Biochemist: What is the target, and where does the binder sit on it?

Structural biologist: It is the UPF0735 ACT domain-containing protein NT01CX_1681 from Eubacteriales, or possibly one domain of it. The site comprises a strand, the loop after it and a neighbouring helix. All the structures and binding effects here are computed, and none is measured.

Biochemist: The target sequence is: MDKYLIINTKILPEVFGKVLQAKELLRTGKAKDITEASKIVGISRSSYYKYKDFVFSVLEGTHVQKATIGFLLSHKAGTLSRILDRIAQINGNILTINQDIPVNNAASVTITFDISNMVVELNEFLREMQEMDNVVKVSLIAME

The 93-residue minibinder starts as: SEPQPFTLELFEEALEEAMRQAEEEDPDIRFADYAIFGYSAYLMRDPDGNPFWLIIVRFRHRKTGDLLILKVDVDDEDEVSVADVVIIPNPNR

Modelled complex:
């Protein structure tokens, strides 16, 4: 079962902070690809791939918290509606939805929502979504 | 005012109306010739602070591969308007 923790990077191996730095270089366009980003921050590509889906930045302070979550859905009617309804039920405010409509049996959906008033812990929500029928994969892409 | 929640019903109704408006404005556009391959929806606010949904729908022409991008505004009273229609010819056709 997947668990997520918020930990100050000061007490973590430096590679985790470097993976976050590489992600930022890619997001802002200061590096063109993973090879360049990894070289700039001083890690191997294999270390980047090993950790990129497990290590995320969080924003400190008193601003609105947002989560961006990716879903890979099997092509079955009603699954996306159930996800949207559940987010609303737990007081998530949806800000952005991107969906690629499937050519075959899978749809890729990315949802950004405000989690400031969410009544379920994010880790618990992620687990619930991964266990939902027709949800093939759930990925936490970003927190801001 | 408070924003309306995004639902698939809101999306489907907005898309249907936006396609109707776009075809009325430009009869050379026939959405039956296109297949949707994705969309993005963004919660926006106008200069007066009123919320609206900006929905950007991406189509591919079934024969030519041309890209059509339909931009749709849905205001806080569910009024649908076409913000833009862009057709980008397939460079390989």
């Amino acid at each position: 079962m997947d668990k997520y923790l918020i930990i100050n990077t000061k007490i973590l191996p430096e590679v985790f902070g470097k993976v976050l730095q590489a992600k930022e270089l890619l997001r802002t366009g200061k590096a063109k690809d993973i090879t360049e980003a990894s070289k700039i921050v001083g890690i191997s590509r294999s270390s980047y791939y090993k950790y990129k889906d497990f290590v995320f930045s969080v924003l400190e302070g008193t601003h609105v918290q947002k989560a961006t979550i990716g879903f890979l859905l099997s092509h079955k009617a009603g699954t996306l509606s159930r996800i949207l309804d559940r987010i609303a039920q737990i007081n998530g405010n949806i800000l952005t939805i991107n969906q690629d409509i499937p050519v075959n049996n899978a749809a890729s959906v990315t949802i950004t929502f405000d989690i400031s008033n969410m009544v379920v812990e994010l880790n618990e929500f992620l687990r619930e979504m991964q266990e939902m029928d027709n949800v093939v994969k759930v990925s936490l892409i970003a927190m801001e | 005012s408070e924003p309306q929640p995004f639902t698939l019903e809101l999306f489907e109704e907005a898309l249907e109306e936006a396609m109707r408006q776009a075809e009325e404005e430009d009869p050379d556009i026939r959405f039956a010739d296109y297949a949707i391959f994705g969309y993005s929806a963004y919660l926006m606010r106008d200069p007066d602070g009123n919320p609206f949904w900006l929905i950007i729908v991406r189509f591919r022409h079934r024969k030519t591969g041309d890209l059509l991008i339909l931009k749709v505004d849905v205001d806080d009273e569910d009024e649908v308007s076409v913000a833009d229609v862009v057709i980008i010819p397939n460079p390989n056709r």

Each round builds on the best design so far, the template. What happens with G38I and Y39H, in the binder's first strand?

Structural biologist: The pair is predicted to impair binding. In the template, Gly38 grazes target residues Gln99 to Ile101, while Tyr39 rests against target Ile97 and Gln99 and hydrogen-bonds to the latter. The variant cannot be placed reliably. Crowding at 38 or a smaller ring at 39 could be responsible.

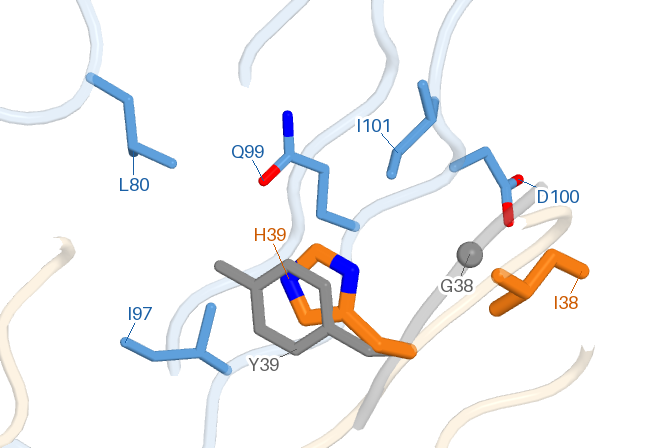
G38I and Y39H are overlaid on the template's pose near target Ile97, Gln99 and Ile101, with old side chains gray, new ones orange and target residues blue. Throughout, dashed lines are the polar contacts of just the one model drawn; the text goes by what most predictions agree on, which may be fewer bonds.

Biochemist: What about I36F with S40N, on the same strand?

Structural biologist: These too are predicted to impair binding. Binder Ile36 lies against target Ile101, and binder Ser40 hydrogen-bonds to target Asn98. The larger replacements may fit poorly, but the variant's pose is uncertain and their effects cannot be separated.

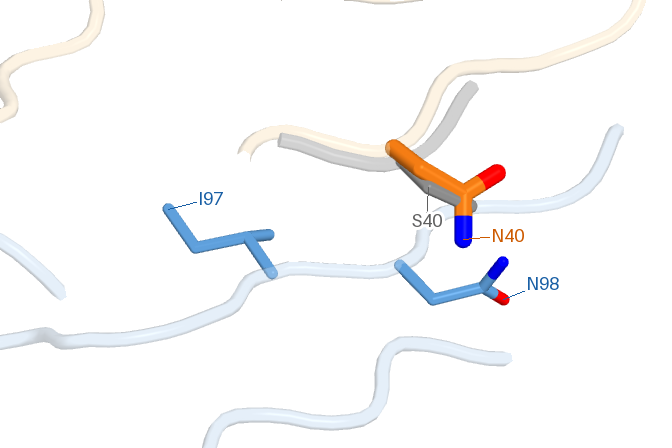
S40N is shown beside target Ile97 and Asn98.

Biochemist: And W53T, in the second strand?

Structural biologist: The prediction is impaired binding. The binder's tryptophan covers target Ile94 and Leu95, and no dependable pose emerges without it. Threonine is probably too small to shield that hydrophobic patch.

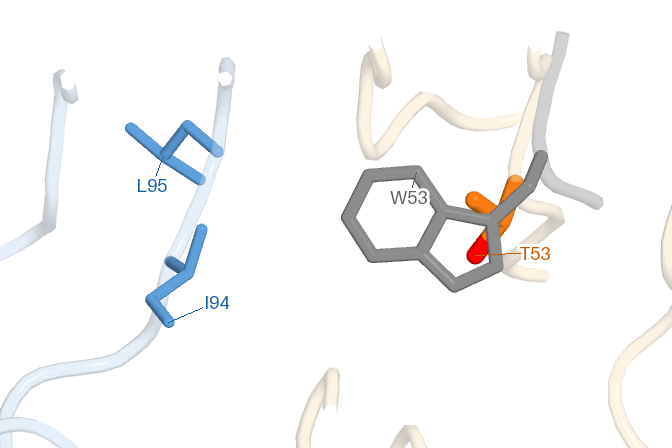
W53T is shown with target Ile94 and Leu95.

Biochemist: Back on the first strand, how do G38A and Y42T fare?

Structural biologist: Predicted binding is about the same, so the template stays. Binder Ala38 only brushes the target, as glycine does, and Thr42 gives up tyrosine's packing against target Thr96. Binder Ser40 trades its hydrogen bond to target Asn98 for packing, and binder Arg58 loses its salt bridge to target Asp100, with no evident net cost.

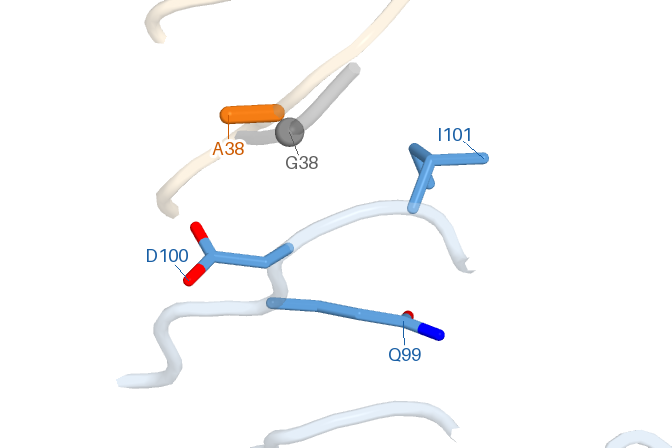
G38A is shown near target Gln99, Asp100 and Ile101.

Biochemist: What does I36V do alone?

Structural biologist: It leaves predicted binding essentially unchanged and is not kept. Valine, one carbon smaller, scarcely reaches target Ile101, which suggests that isoleucine's closer contact contributes little.

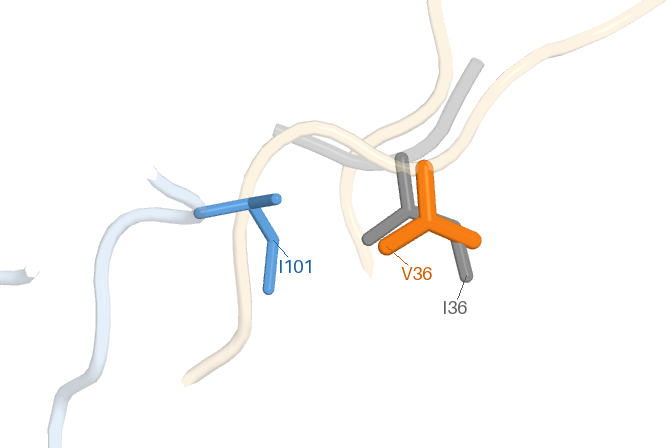
I36V is shown next to target Ile101.

Biochemist: And F6I, in the loop before the binder's first helix?

Structural biologist: That replacement is predicted to impair binding. Binder Phe6 leans on target Ile97, whereas the variant has no trustworthy placement. A shorter, branched side chain may be unable to fill the ring's space.

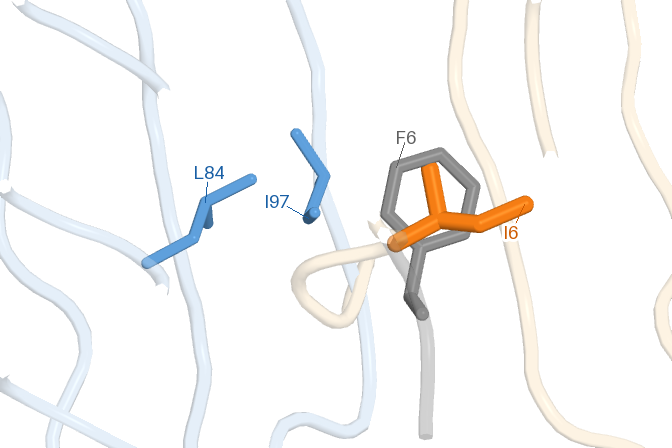
F6I is overlaid on the template's pose near target Leu84 and Ile97.

Biochemist: What about Y39R?

Structural biologist: Arginine is predicted to impair binding. How the variant docks is unclear, but a flexible, charged side chain plausibly makes a poor substitute for a ring lying against target Ile97 and Gln99.

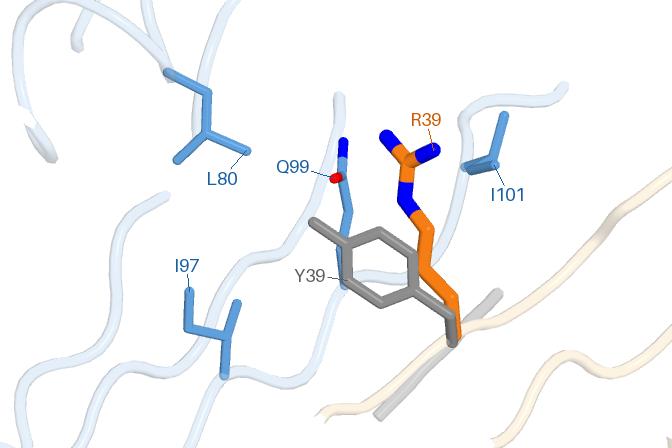
Y39R is overlaid on the template's pose among target Leu80, Ile97, Gln99 and Ile101.

Biochemist: And Y39W?

Structural biologist: Tryptophan is predicted to improve binding, and this variant becomes the template. Binder Trp39 keeps tyrosine's packing and its hydrogen bonds to target Gln99, including the one between backbones, and also reaches Leu80 on the target helix. Binder Phe37 gains packing against target Ile101. Taken with the histidine and arginine variants, this suggests that position 39 suits a broad, largely nonpolar ring spanning strand and helix.

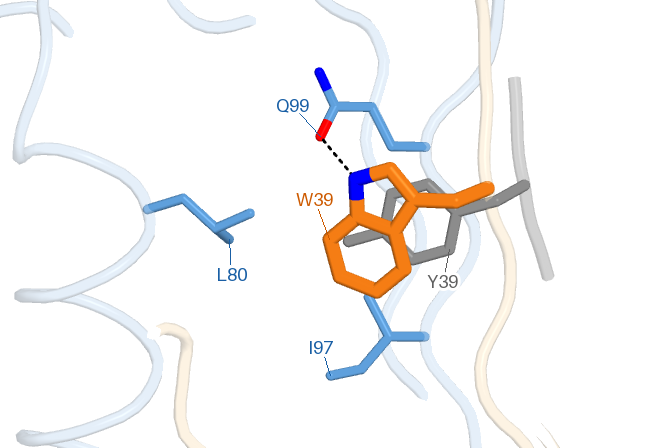
Y39W is shown with target Leu80, Ile97 and Gln99.

Biochemist: How about F37E in the first strand, with D78G in the fourth?

Structural biologist: Together they are predicted to improve binding, and both are carried forward. Binder Glu37 lies against target Ile101 as phenylalanine does, while binder position 78 makes no lasting target contact either way. Binder Arg58 loses a hydrogen bond to the backbone of target Gln99. These contacts do not explain the gain, and neither replacement can be credited alone.

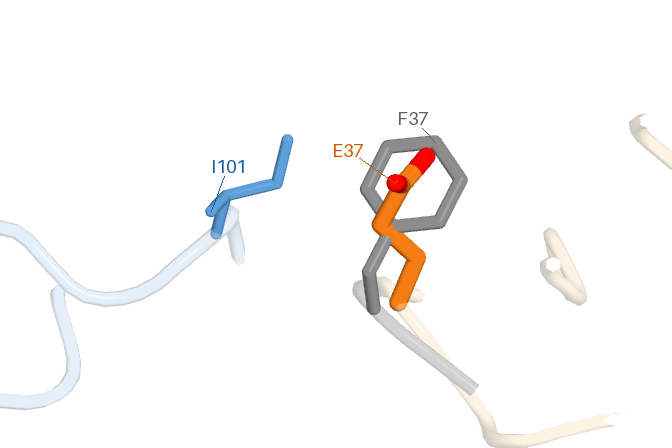
F37E is shown beside target Ile101.

Biochemist: What does L8M do, in the first helix?

Structural biologist: It is predicted to improve binding and joins the template. Like leucine, binder Met8 nestles against target Leu80, Ser81 and Leu84, though its flexible, unbranched chain may fit that surface better. Packing between binder Trp39 and target Leu80 also reappears, so that contact seems to come and go between models.

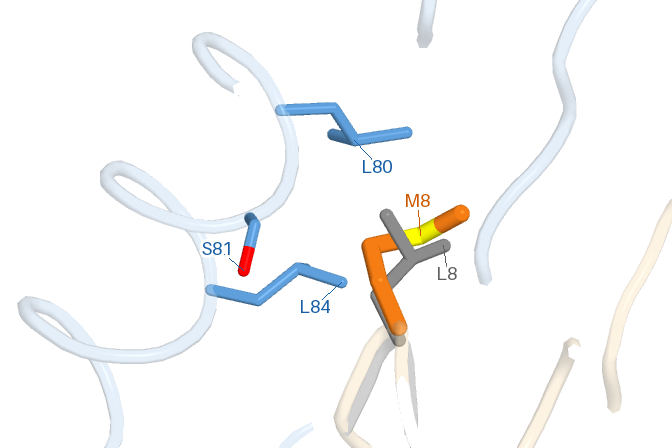
L8M is shown with target Leu80, Ser81 and Leu84.

Biochemist: Returning to the binder's loop, what about F6L?

Structural biologist: Leucine is predicted to impair binding, so Phe6 stays. In this template the ring meets both Leu84 and Ile97 of the target, whereas leucine keeps only Ile97. Binder Trp39 also loses its packing against target Leu80. Since isoleucine falls short too, the ring's size and shape probably matter beyond hydrophobicity.

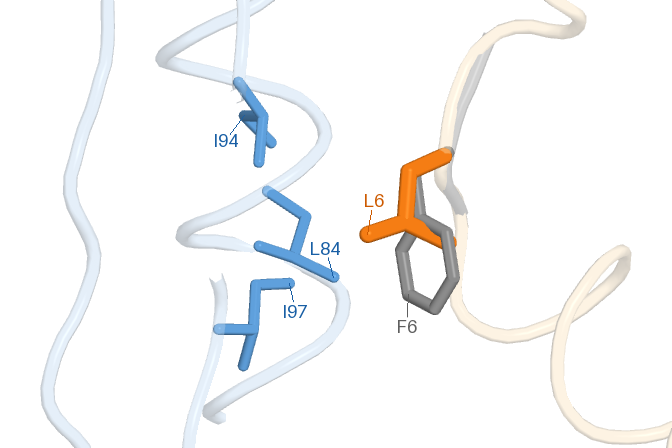
F6L is shown near target Leu84, Ile94 and Ile97.

Biochemist: And A41W, in the first strand?

Structural biologist: This is predicted to impair binding severely. Binder Ala41 makes a backbone hydrogen bond with target Ile97, and the variant yields no credible pose. Paired strands sit close together, so such a bulky side chain may force them apart.

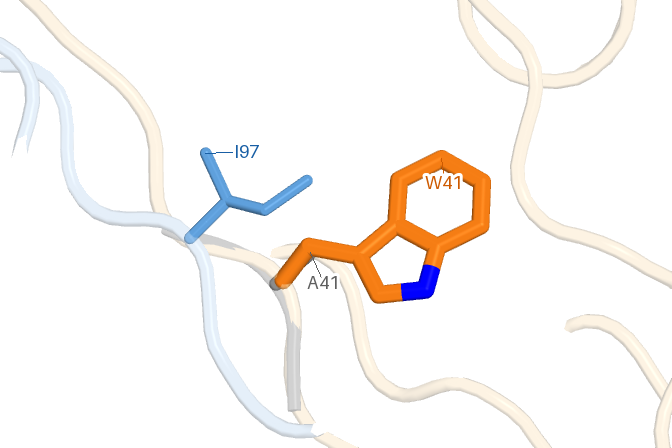
A41W is shown beside target Ile97.

Biochemist: Further along that strand, what about L43R?

Structural biologist: Impaired binding is predicted. Binder Arg43 retains leucine's backbone hydrogen bond and packing with target Leu95, so the contacts offer no clear cause. Placing a charge beside a hydrophobic patch may be the cost.

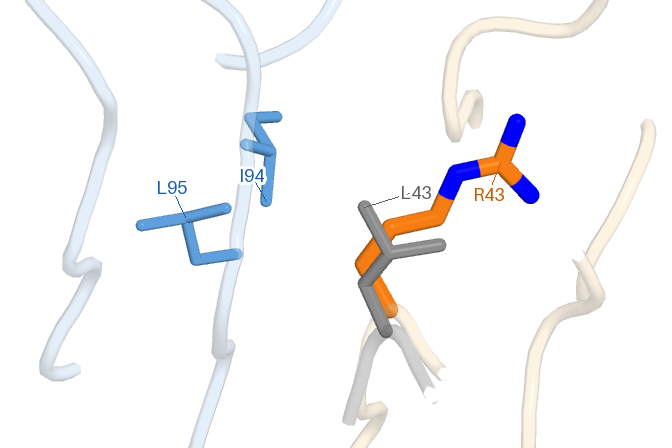
L43R is shown with target Ile94 and Leu95.

Biochemist: And next door, Y42H?

Structural biologist: Predicted binding holds about level, and the template stands. Histidine only skims target Leu95 and Thr96, losing tyrosine's packing against the latter. Binder Ser40 again switches from hydrogen bonding to packing with target Asn98. As in the round with Y42T, the tyrosine seems dispensable.

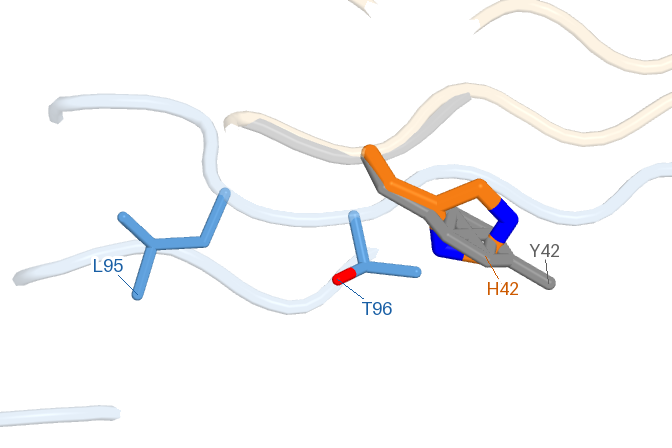
Y42H is shown near target Leu95 and Thr96.

Biochemist: What comes of R58K, in the second strand?

Structural biologist: No appreciable change in binding is predicted, so arginine remains. In this template, binder Arg58 merely grazes target Asn98, Gln99 and Asp100, and lysine makes no persistent contact. The position appears peripheral.

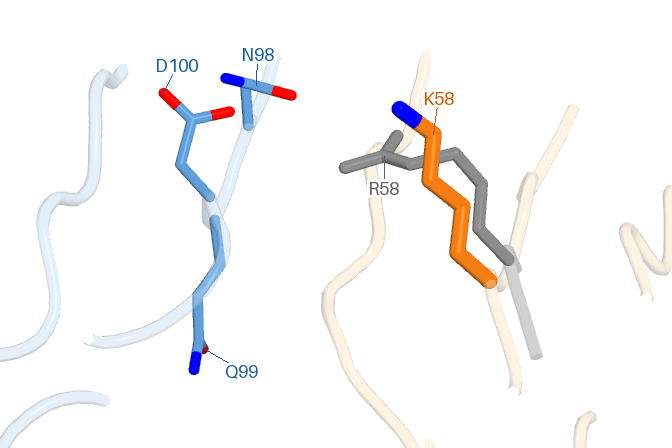
R58K is shown with target Asn98, Gln99 and Asp100.

Biochemist: And T7L, just before the first helix?

Structural biologist: Its predicted effect on binding is roughly neutral, and it is not adopted. Threonine lightly touches target Leu84 and Asp85. Leucine also approaches target Ala88, but apparently buries too little surface to matter.

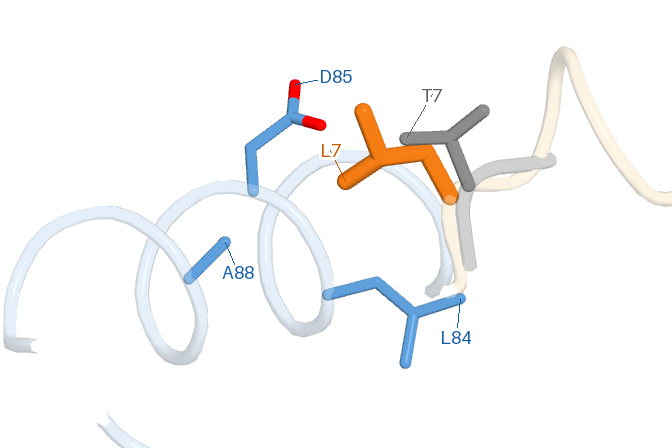
T7L is shown near target Leu84, Asp85 and Ala88.

Biochemist: Which design is best overall?

Structural biologist: The one carrying L8M, F37E, Y39W and D78G. It is predicted to bind far better than the start, and its interface is modelled with confidence. Its sequence is: SEPQPFTMELFEEALEEAMRQAEEEDPDIRFADYAIEGWSAYLMRDPDGNPFWLIIVRFRHRKTGDLLILKVDVDDEGEVSVADVVIIPNPNR

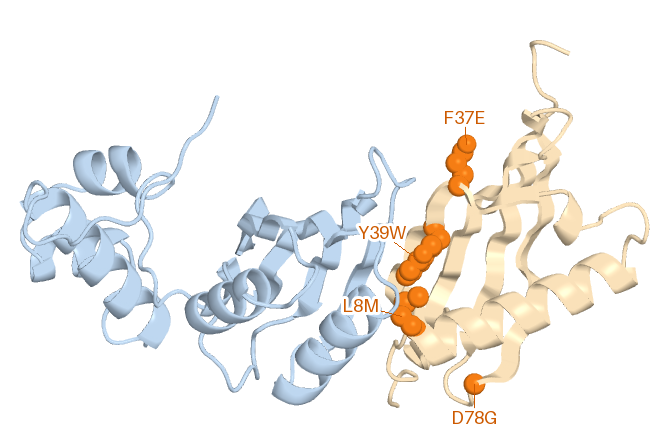
The whole final complex is shown with the target pale blue, the binder pale orange and side chains that differ from the start as orange spheres.

Biochemist: So what does this target want from a binder?

Structural biologist: The predictions favor a strand that pairs with the target's, with backbone hydrogen bonds from binder positions 37, 39, 41 and 43 to target Ile101, Gln99, Ile97 and Leu95, respectively. Around it they favor hydrophobic cover: tryptophan at binder position 39 and phenylalanine at 6 bridging the target's strand and helix, methionine at 8 against that helix, and leucine at 43 with tryptophan at 53 over target Leu95 and Ile94. Binder Glu37 and Gly78 are supported only as a pair, while positions 7, 42 and 58 tolerate the replacements tried.

In the binder, the predictions argue against great bulk at 41 above all, and against losing the large rings at 6, 39 or 53 or putting arginine at 43. Larger side chains at 36, 38 and 40 also warrant caution, though that evidence comes from paired replacements, and alanine at 38 appears tolerated.